Researcher: How does a nanobody grip a surface where small nonpolar side chains lie among charged ones, with water competing for every polar group? The site is on a Nudix hydrolase domain-containing protein from a Bacillota bacterium.

Target sequence: MQYPKHIVYVTGIIENEQGEILMIKSSYRPGWEPPGGIVELGEDAITAVVREVKEETGYDVKITGILSVVQNTGSPGSEAKFGLVFKGEPTGGQAQTSAESLAVAWLPPDQALELIQAEGMKVRVLDALAFAGKVNFKAYISKPSFQVVRELR

Starting nanobody: EVQLVESGGGLVQAGGFLRLSCELRGSTFGTGTSAWFRQAPGKEREFVAGMTSSGLGAEFVKGRFTISRDNAKSTVYLQMSSLKPEDTAIYFCARRTKPRLGYPEDTFEYWGRGTQVTVSS

The predicted pose of the binder on its target:
Amino acid sequence: MQYPKHIVYVTGIIENEQGEILMIKSSYRPGWEPPGGIVELGEDAITAVVREVKEETGYDVKITGILSVVQNTGSPGSEAKFGLVFKGEPTGGQAQTSAESLAVAWLPPDQALELIQAEGMKVRVLDALAFAGKVNFKAYISKPSFQVVRELR
Amino acid sequence: EVQLVESGGGLVQAGGFLRLSCELRGSTFGTGTSAWFRQAPGKEREFVAGMTSSGLGAEFVKGRFTISRDNAKSTVYLQMSSLKPEDTAIYFCARRTKPRLGYPEDTFEYWGRGTQVTVSS
């Protein structure tokens, strides 16, 4: 008997001094999204988000806080996900694309929202924009359609 | 010098409506972020609604409170509907000029004196 497993995903909401957020254009799904990825065995979540931001955007970043926790509960035969959404700021590096990112840009938040097509990624950015000192929790399902099923603020 | 002047508070029955106003005086409107916070007796001050310089709004009281602005009057509004006794609080208008993500209380530079909203059952 094995315990249930969840993928741990991290997202970086990286803000520069102009109030823009760091975004990538995904190579494998429509639209733009903040950088992120899966936490690998042997690393903590902050290490993971810093690594993913560097790999996907070329920027070095410092994580300054946690903004929200999101959960996609999944479906039978599909892995469930827990997402941690971190706030950070750039400390160095320069824009570089990767196999997973076709473009890298700093975008005003309202423009960034218009370019996001994945509902789960839009929720992450909307929660960051509404962050007021307390970490949000949201649970959602993706099928048959996107639906937030629990929220705690 | 920058001043924020709130008005529109008062006593209202549960289920009622109220519109709070926050006039910005002494500065050019439209270059900053505005927000409403509230504080009930014995509670920490909490975020209610905010709006960026570009006009993007956020509200924590789902479906009941709406933030808006009138640039010509340098005024930000909080439209409150379906009021409940738990909305009773002093409501503060706040403003900052620096761009920052979200509405953490400690990022706001200017604060009004507050306006009392009392909702009776």

Modeller: Numbering is sequential along each chain, not an antibody scheme. The binder's CDR3 meets target Glu15, Gln18 and the stretch from Ala128 to Phe131. Its CDR2 reaches target Asp110 and Ala130, and its framework contacts Ala132, Glu151 and Arg153. All structures and outcomes here are computed, with no measured affinity behind them. Each trial is compared with the incumbent, the best design so far.

Researcher: What does G102P do in CDR3?

Modeller: It is predicted to be deleterious. Binder Gly102 only grazes target Ala128, Leu129 and Phe131, and with proline there is no reliable pose. Proline restricts the backbone and lacks an amide hydrogen, either of which might matter here.

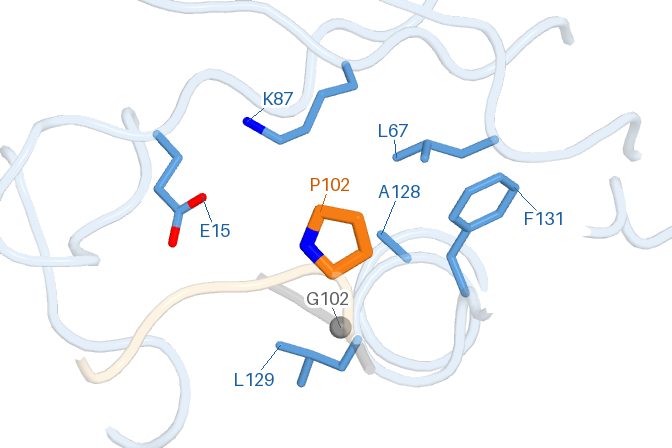
G102P near target Ala128, Leu129 and Phe131, with the old side chain gray, the new one orange and target residues blue. The close-ups each come from a single predicted structure, whose polar contacts are dashed; the text goes by what most predictions agree on, which may be fewer bonds.

Researcher: And S54G, in CDR2?

Modeller: That replacement is predicted to be neutral, so the incumbent stays. Binder Ser54 hydrogen-bonds to target Asp110, whereas glycine scarcely reaches it. The bond seems to be worth little, perhaps because water can substitute.

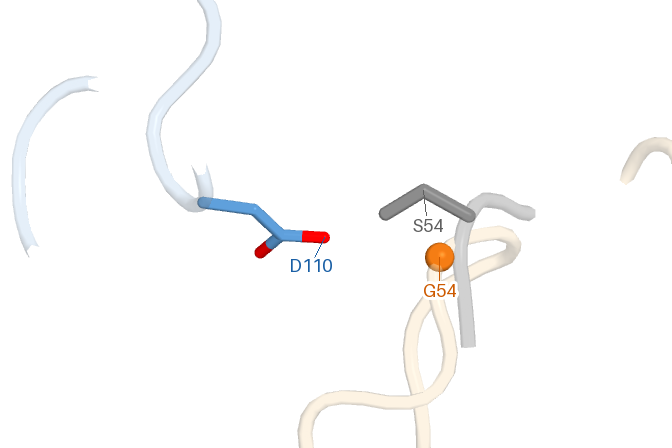
S54G beside target Asp110.

Researcher: What about Y103K, back in CDR3?

Modeller: The modelled interface deteriorates. Binder Tyr103 rests against target Ala130 and makes a backbone-to-backbone hydrogen bond with Phe131. The lysine variant has no dependable placement; a flexible, charged chain may be a poor cover for this nonpolar patch.

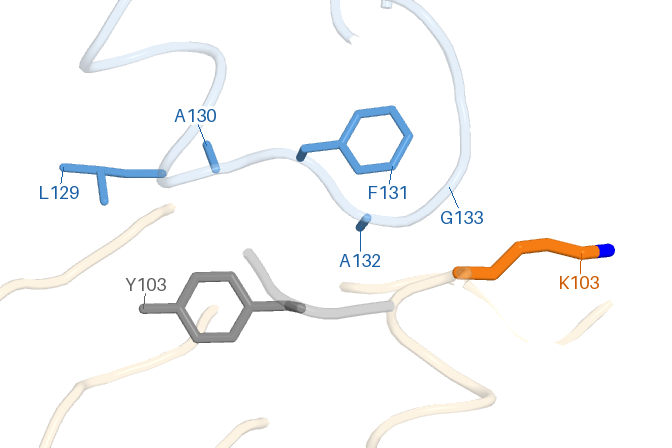
Y103K, laid onto the earlier design's pose, near target Ala130 and Phe131.

Researcher: Valine is nonpolar. How does Y103V fare?

Modeller: It is predicted to destabilize the complex. No trustworthy pose emerges to compare with tyrosine's contacts at target Ala130 and Phe131. Being nonpolar is apparently not enough, so the ring's size or shape may count.

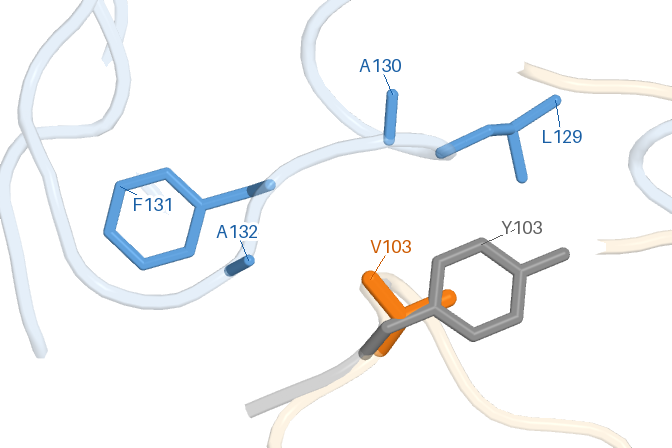
Y103V near target Ala130 and Phe131.

Researcher: What happens one residue along, with P104E?

Modeller: The modelled interface improves greatly, and this becomes the incumbent. Binder Pro104 merely brushes target Phe131 and Ala132. Glutamate packs against both and forms a salt bridge with target Lys87. Binder Leu101 also gains target Ile21 and Pro109, while losing Ala128. Pairing with the lysine probably anchors the loop, and removing proline may help it settle.

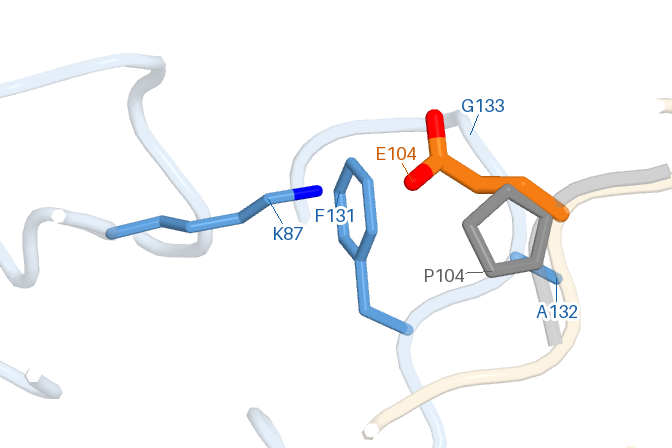
P104E with target Lys87, Phe131 and Ala132.

Researcher: What about L101K/E104H, both in CDR3?

Modeller: The pair is predicted to be strongly deleterious. Binder Leu101 has a backbone hydrogen bond to target Glu15 and packs against Glu15, Ile21, Pro109 and Leu129, while binder Glu104 holds the salt bridge. The variant has no reliable pose. Adding charge at a largely nonpolar contact and removing the acid could each hurt, but this trial cannot separate them.

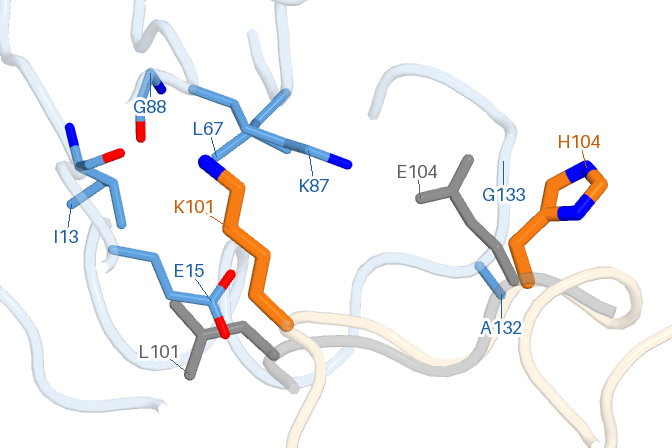
L101K/E104H, laid onto the earlier design's pose, near target Glu15, Lys87 and Ala132.

Researcher: How does G102L compare?

Modeller: The modelled interface deteriorates sharply. In this incumbent, binder Gly102 hydrogen-bonds backbone to backbone with target Leu129; with leucine, the placement is uncertain. Taken with proline, this suggests the position needs glycine's smallness or backbone freedom.

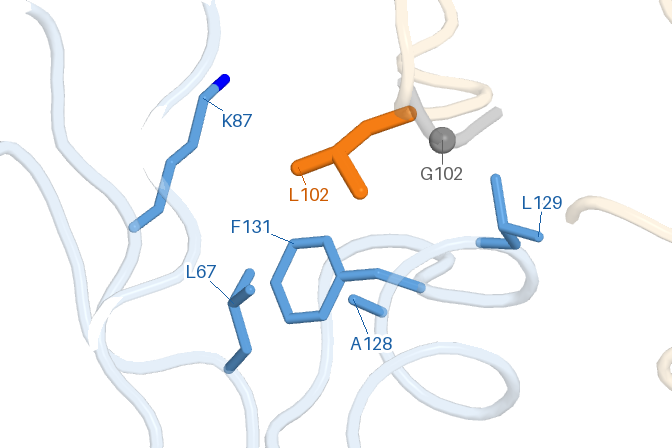
G102L near target Ala128, Leu129 and Phe131.

Researcher: E104D keeps the charge. What is the result?

Modeller: It is predicted to destabilize the complex severely. The salt bridge disappears, and aspartate makes only glancing contact with target Lys87, Phe131, Ala132 and Gly133. Binder Leu56 also loses a contact with target Leu113. One methylene shorter, aspartate probably lacks the necessary reach.

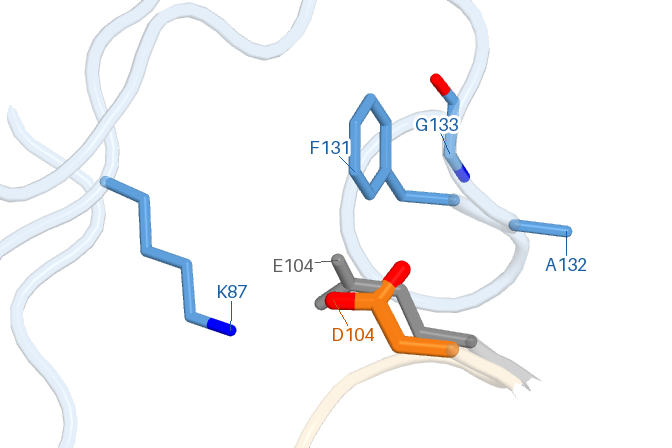
E104D with target Lys87, Phe131, Ala132 and Gly133.

Researcher: And Y103T?

Modeller: The replacement is predicted to be highly deleterious. Tyrosine's packing on target Ala130 and backbone bond to Phe131 give way to an unresolved pose. Threonine retains a hydroxyl, but presumably offers too little surface to stand in for the ring.

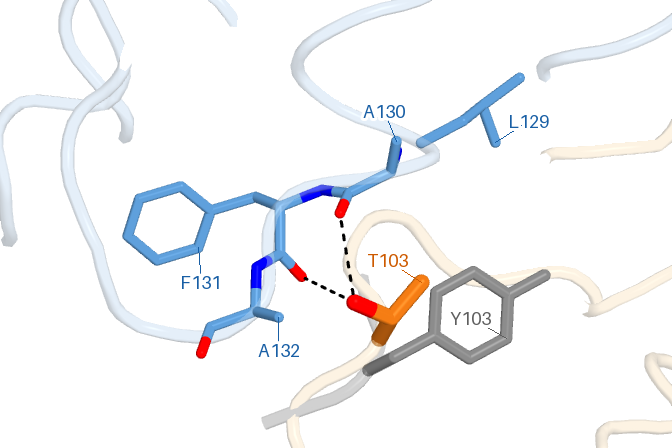
Y103T near target Ala130 and Phe131.

Researcher: What does A58F/L101I do, across CDR2 and CDR3?

Modeller: It is predicted to stabilize the complex, and both replacements carry forward. Binder Ala58 contacts target Ala130, and phenylalanine covers Leu129 as well. Binder Ile101 keeps the backbone bond to target Glu15 and the packing on Glu15 and Leu129, but gives up Ile21 and Pro109. Elsewhere, binder Phe60 gains target Ala132, and binder Leu56 loses target Leu113. Broader nonpolar coverage is a plausible cause, though neither replacement can be credited alone.

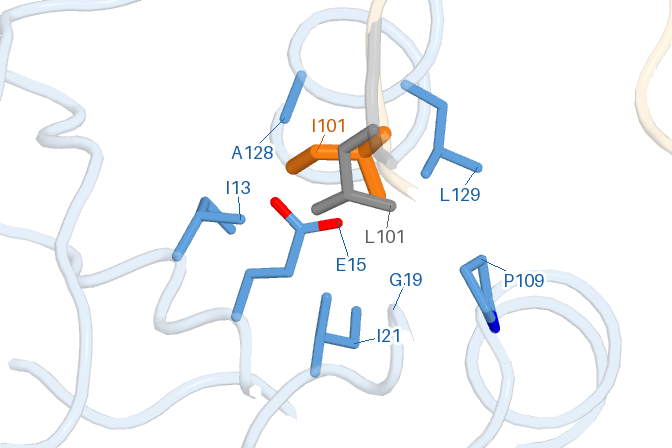
L101I with target Glu15, Ile21, Pro109 and Leu129.

Researcher: What about G57S, in CDR2?

Modeller: The modelled interface improves, giving a new incumbent. Neither glycine nor serine holds a steady target contact, so direct contacts do not explain this. The neighboring binder Leu56 regains target Leu113, which may mean serine steadies the loop.

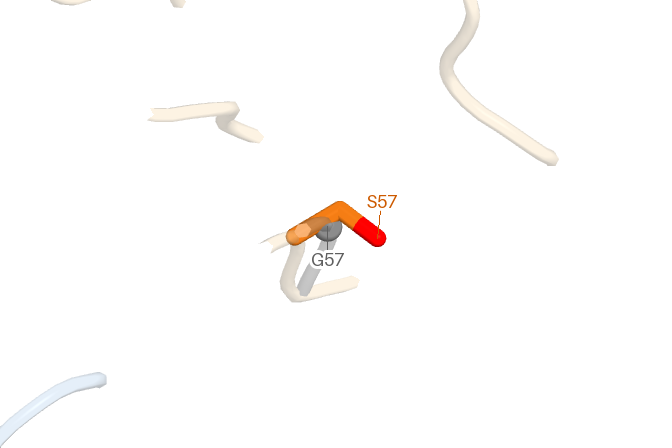
G57S, with no target residue close enough to be drawn.

Researcher: How does F58G/I101W turn out?

Modeller: It is predicted to be very deleterious. Binder Gly58 loses target Leu129 and hardly meets Ala130. Binder Trp101 keeps isoleucine's contacts, adds packing on target Ile13, Leu67, Lys87 and Ala128, and gains a further hydrogen bond to Glu15. Target Ala132 gains binder Glu104 but loses binder Phe60. Removing the ring at 58 or crowding 101 could be responsible; tryptophan's extra contacts do not rescue the pair.

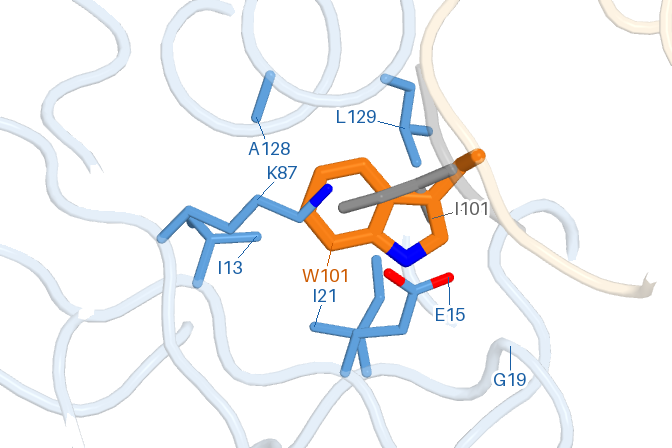
I101W with target Ile13, Glu15, Lys87, Ala128 and Leu129.

Researcher: And tryptophan elsewhere in CDR3, with P99W?

Modeller: The modelled interface deteriorates greatly. Binder Pro99 lies against target Gln18. Tryptophan instead packs against target Gly19 and Pro109 and hydrogen-bonds to the Gly19 backbone. Those contacts do not account for the decline; proline's rigidity may help shape the loop.

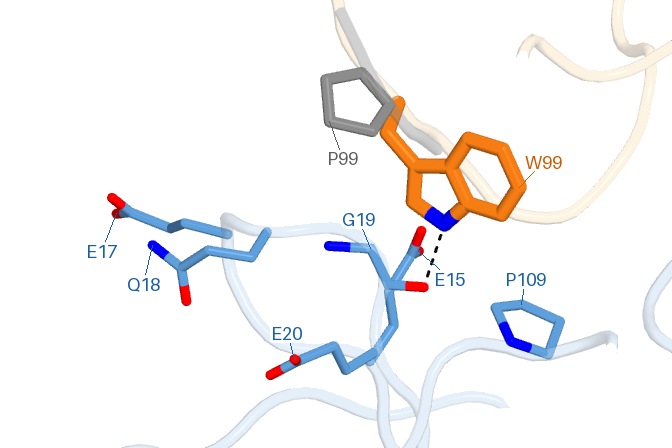
P99W near target Gln18, Gly19 and Pro109.

Researcher: What does I101Q give?

Modeller: It is predicted to destabilize the complex. Glutamine preserves the contacts with target Glu15 and Leu129, and adds packing on Pro109 and a hydrogen bond to the Gly19 backbone. Stripping water from its amide may cost more than the new bond repays.

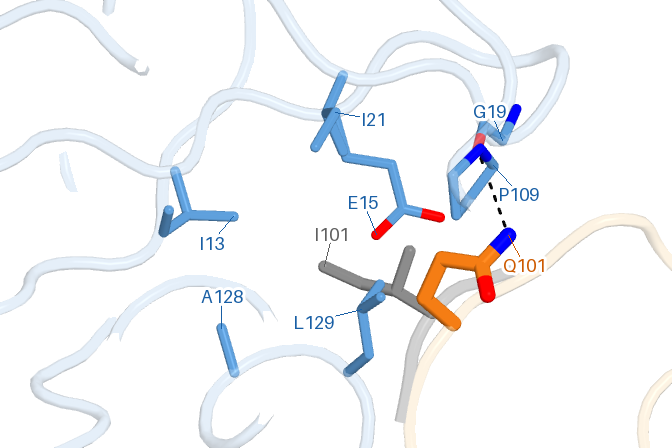
I101Q with target Glu15, Gly19, Pro109 and Leu129.

Researcher: What about Y103L?

Modeller: Leucine is predicted to be deleterious, although it retains the packing on target Ala130 and the backbone bond to Phe131. Binder Thr52 and Ser54 gain contact with target Asp110, but binder Phe47, Pro99 and Ile101 lose target Ala132, Gln18 and Leu129, respectively. This suggests that tyrosine helps seat the whole nanobody.

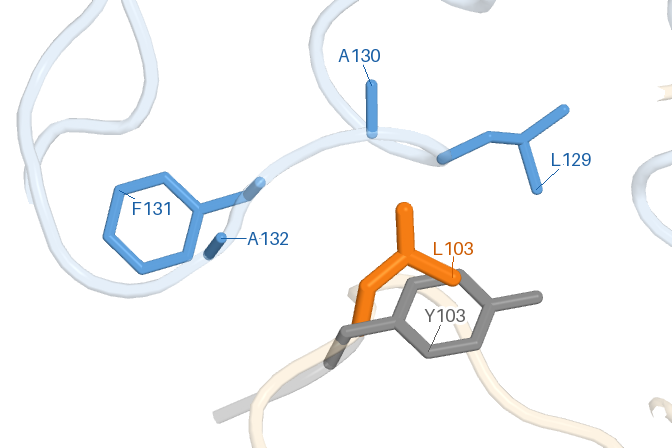
Y103L with target Ala130 and Phe131.

Researcher: How does E104Y fare?

Modeller: The modelled interface deteriorates severely. Tyrosine still packs against target Phe131 but cannot form the Lys87 salt bridge. Binder Thr52 gains a hydrogen bond to target Asp110, and binder Lys98 one to the target Glu17 backbone, while binder Leu56 and Pro99 lose target Leu113 and Gln18. As with aspartate, the missing ion pair is the likely cause.

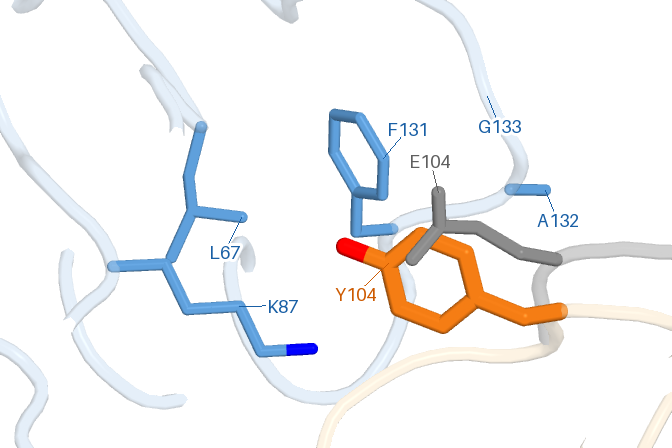
E104Y near target Lys87 and Phe131.

Researcher: And L56F/Y103V, in CDR2 and CDR3?

Modeller: Together they are predicted to be deleterious. Binder Phe56 extends leucine's contact with target Leu113 to Leu126 and Leu129. Binder Val103 keeps target Ala130 and the Phe131 backbone bond, and adds Ala132. Binder Thr52 gains target Asp110 and binder Pro99 shifts to target Pro108, but the same contacts vanish as with Y103L. Losing tyrosine is the likelier cause, given valine's earlier result, though L56F is untested alone.

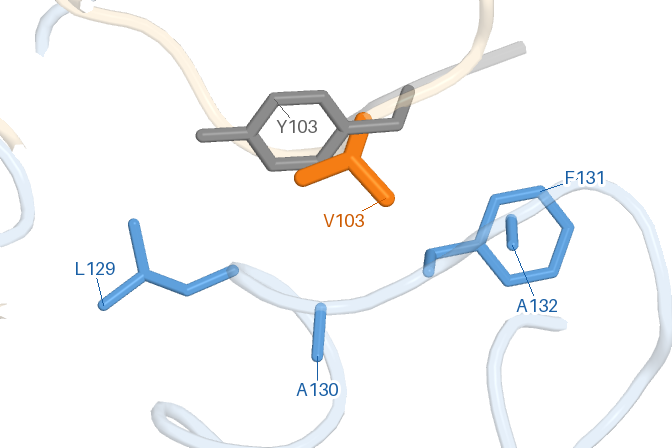
Y103V with target Ala130, Phe131 and Ala132.

Researcher: Which design is best overall?

Modeller: The one carrying G57S/A58F/L101I/P104E. Its modelled interface is confidently placed and greatly improved over the start.

Final nanobody: EVQLVESGGGLVQAGGFLRLSCELRGSTFGTGTSAWFRQAPGKEREFVAGMTSSGLSFEFVKGRFTISRDNAKSTVYLQMSSLKPEDTAIYFCARRTKPRIGYEEDTFEYWGRGTQVTVSS

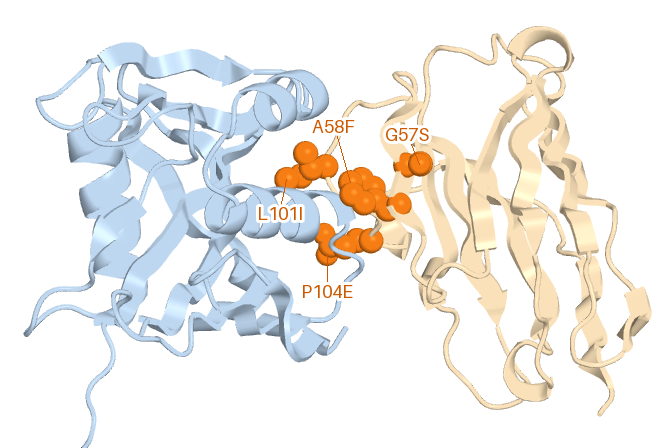
The whole final complex, target pale blue and binder pale orange, with side chains that differ from the start as orange spheres.

Researcher: So what does this target want from a binder?

Modeller: The predictions favor a CDR3 that hydrogen-bonds to target Glu15 and the backbone of Leu129 and Phe131. On the binder, that means proline at 99, an aliphatic residue such as isoleucine or leucine at 101, glycine at 102, tyrosine at 103, and glutamate at 104, long enough to pair with target Lys87.

Around that loop, they favor nonpolar cover: binder Leu56 on target Leu113, binder Phe58 on target Leu129 and Ala130, and framework Phe47 and Phe60 on target Ala132. The support for Phe58 comes only from paired replacements. Serine at binder 57 seems to help indirectly, while the starting hydrogen bond from binder Ser54 appears dispensable.

They disfavor tryptophan at binder 99, a polar amide at 101, proline or bulk at 102, nonaromatic substitutes at 103, and shortening or removing the acid at 104. Extra contacts alone do not make a better modelled interface.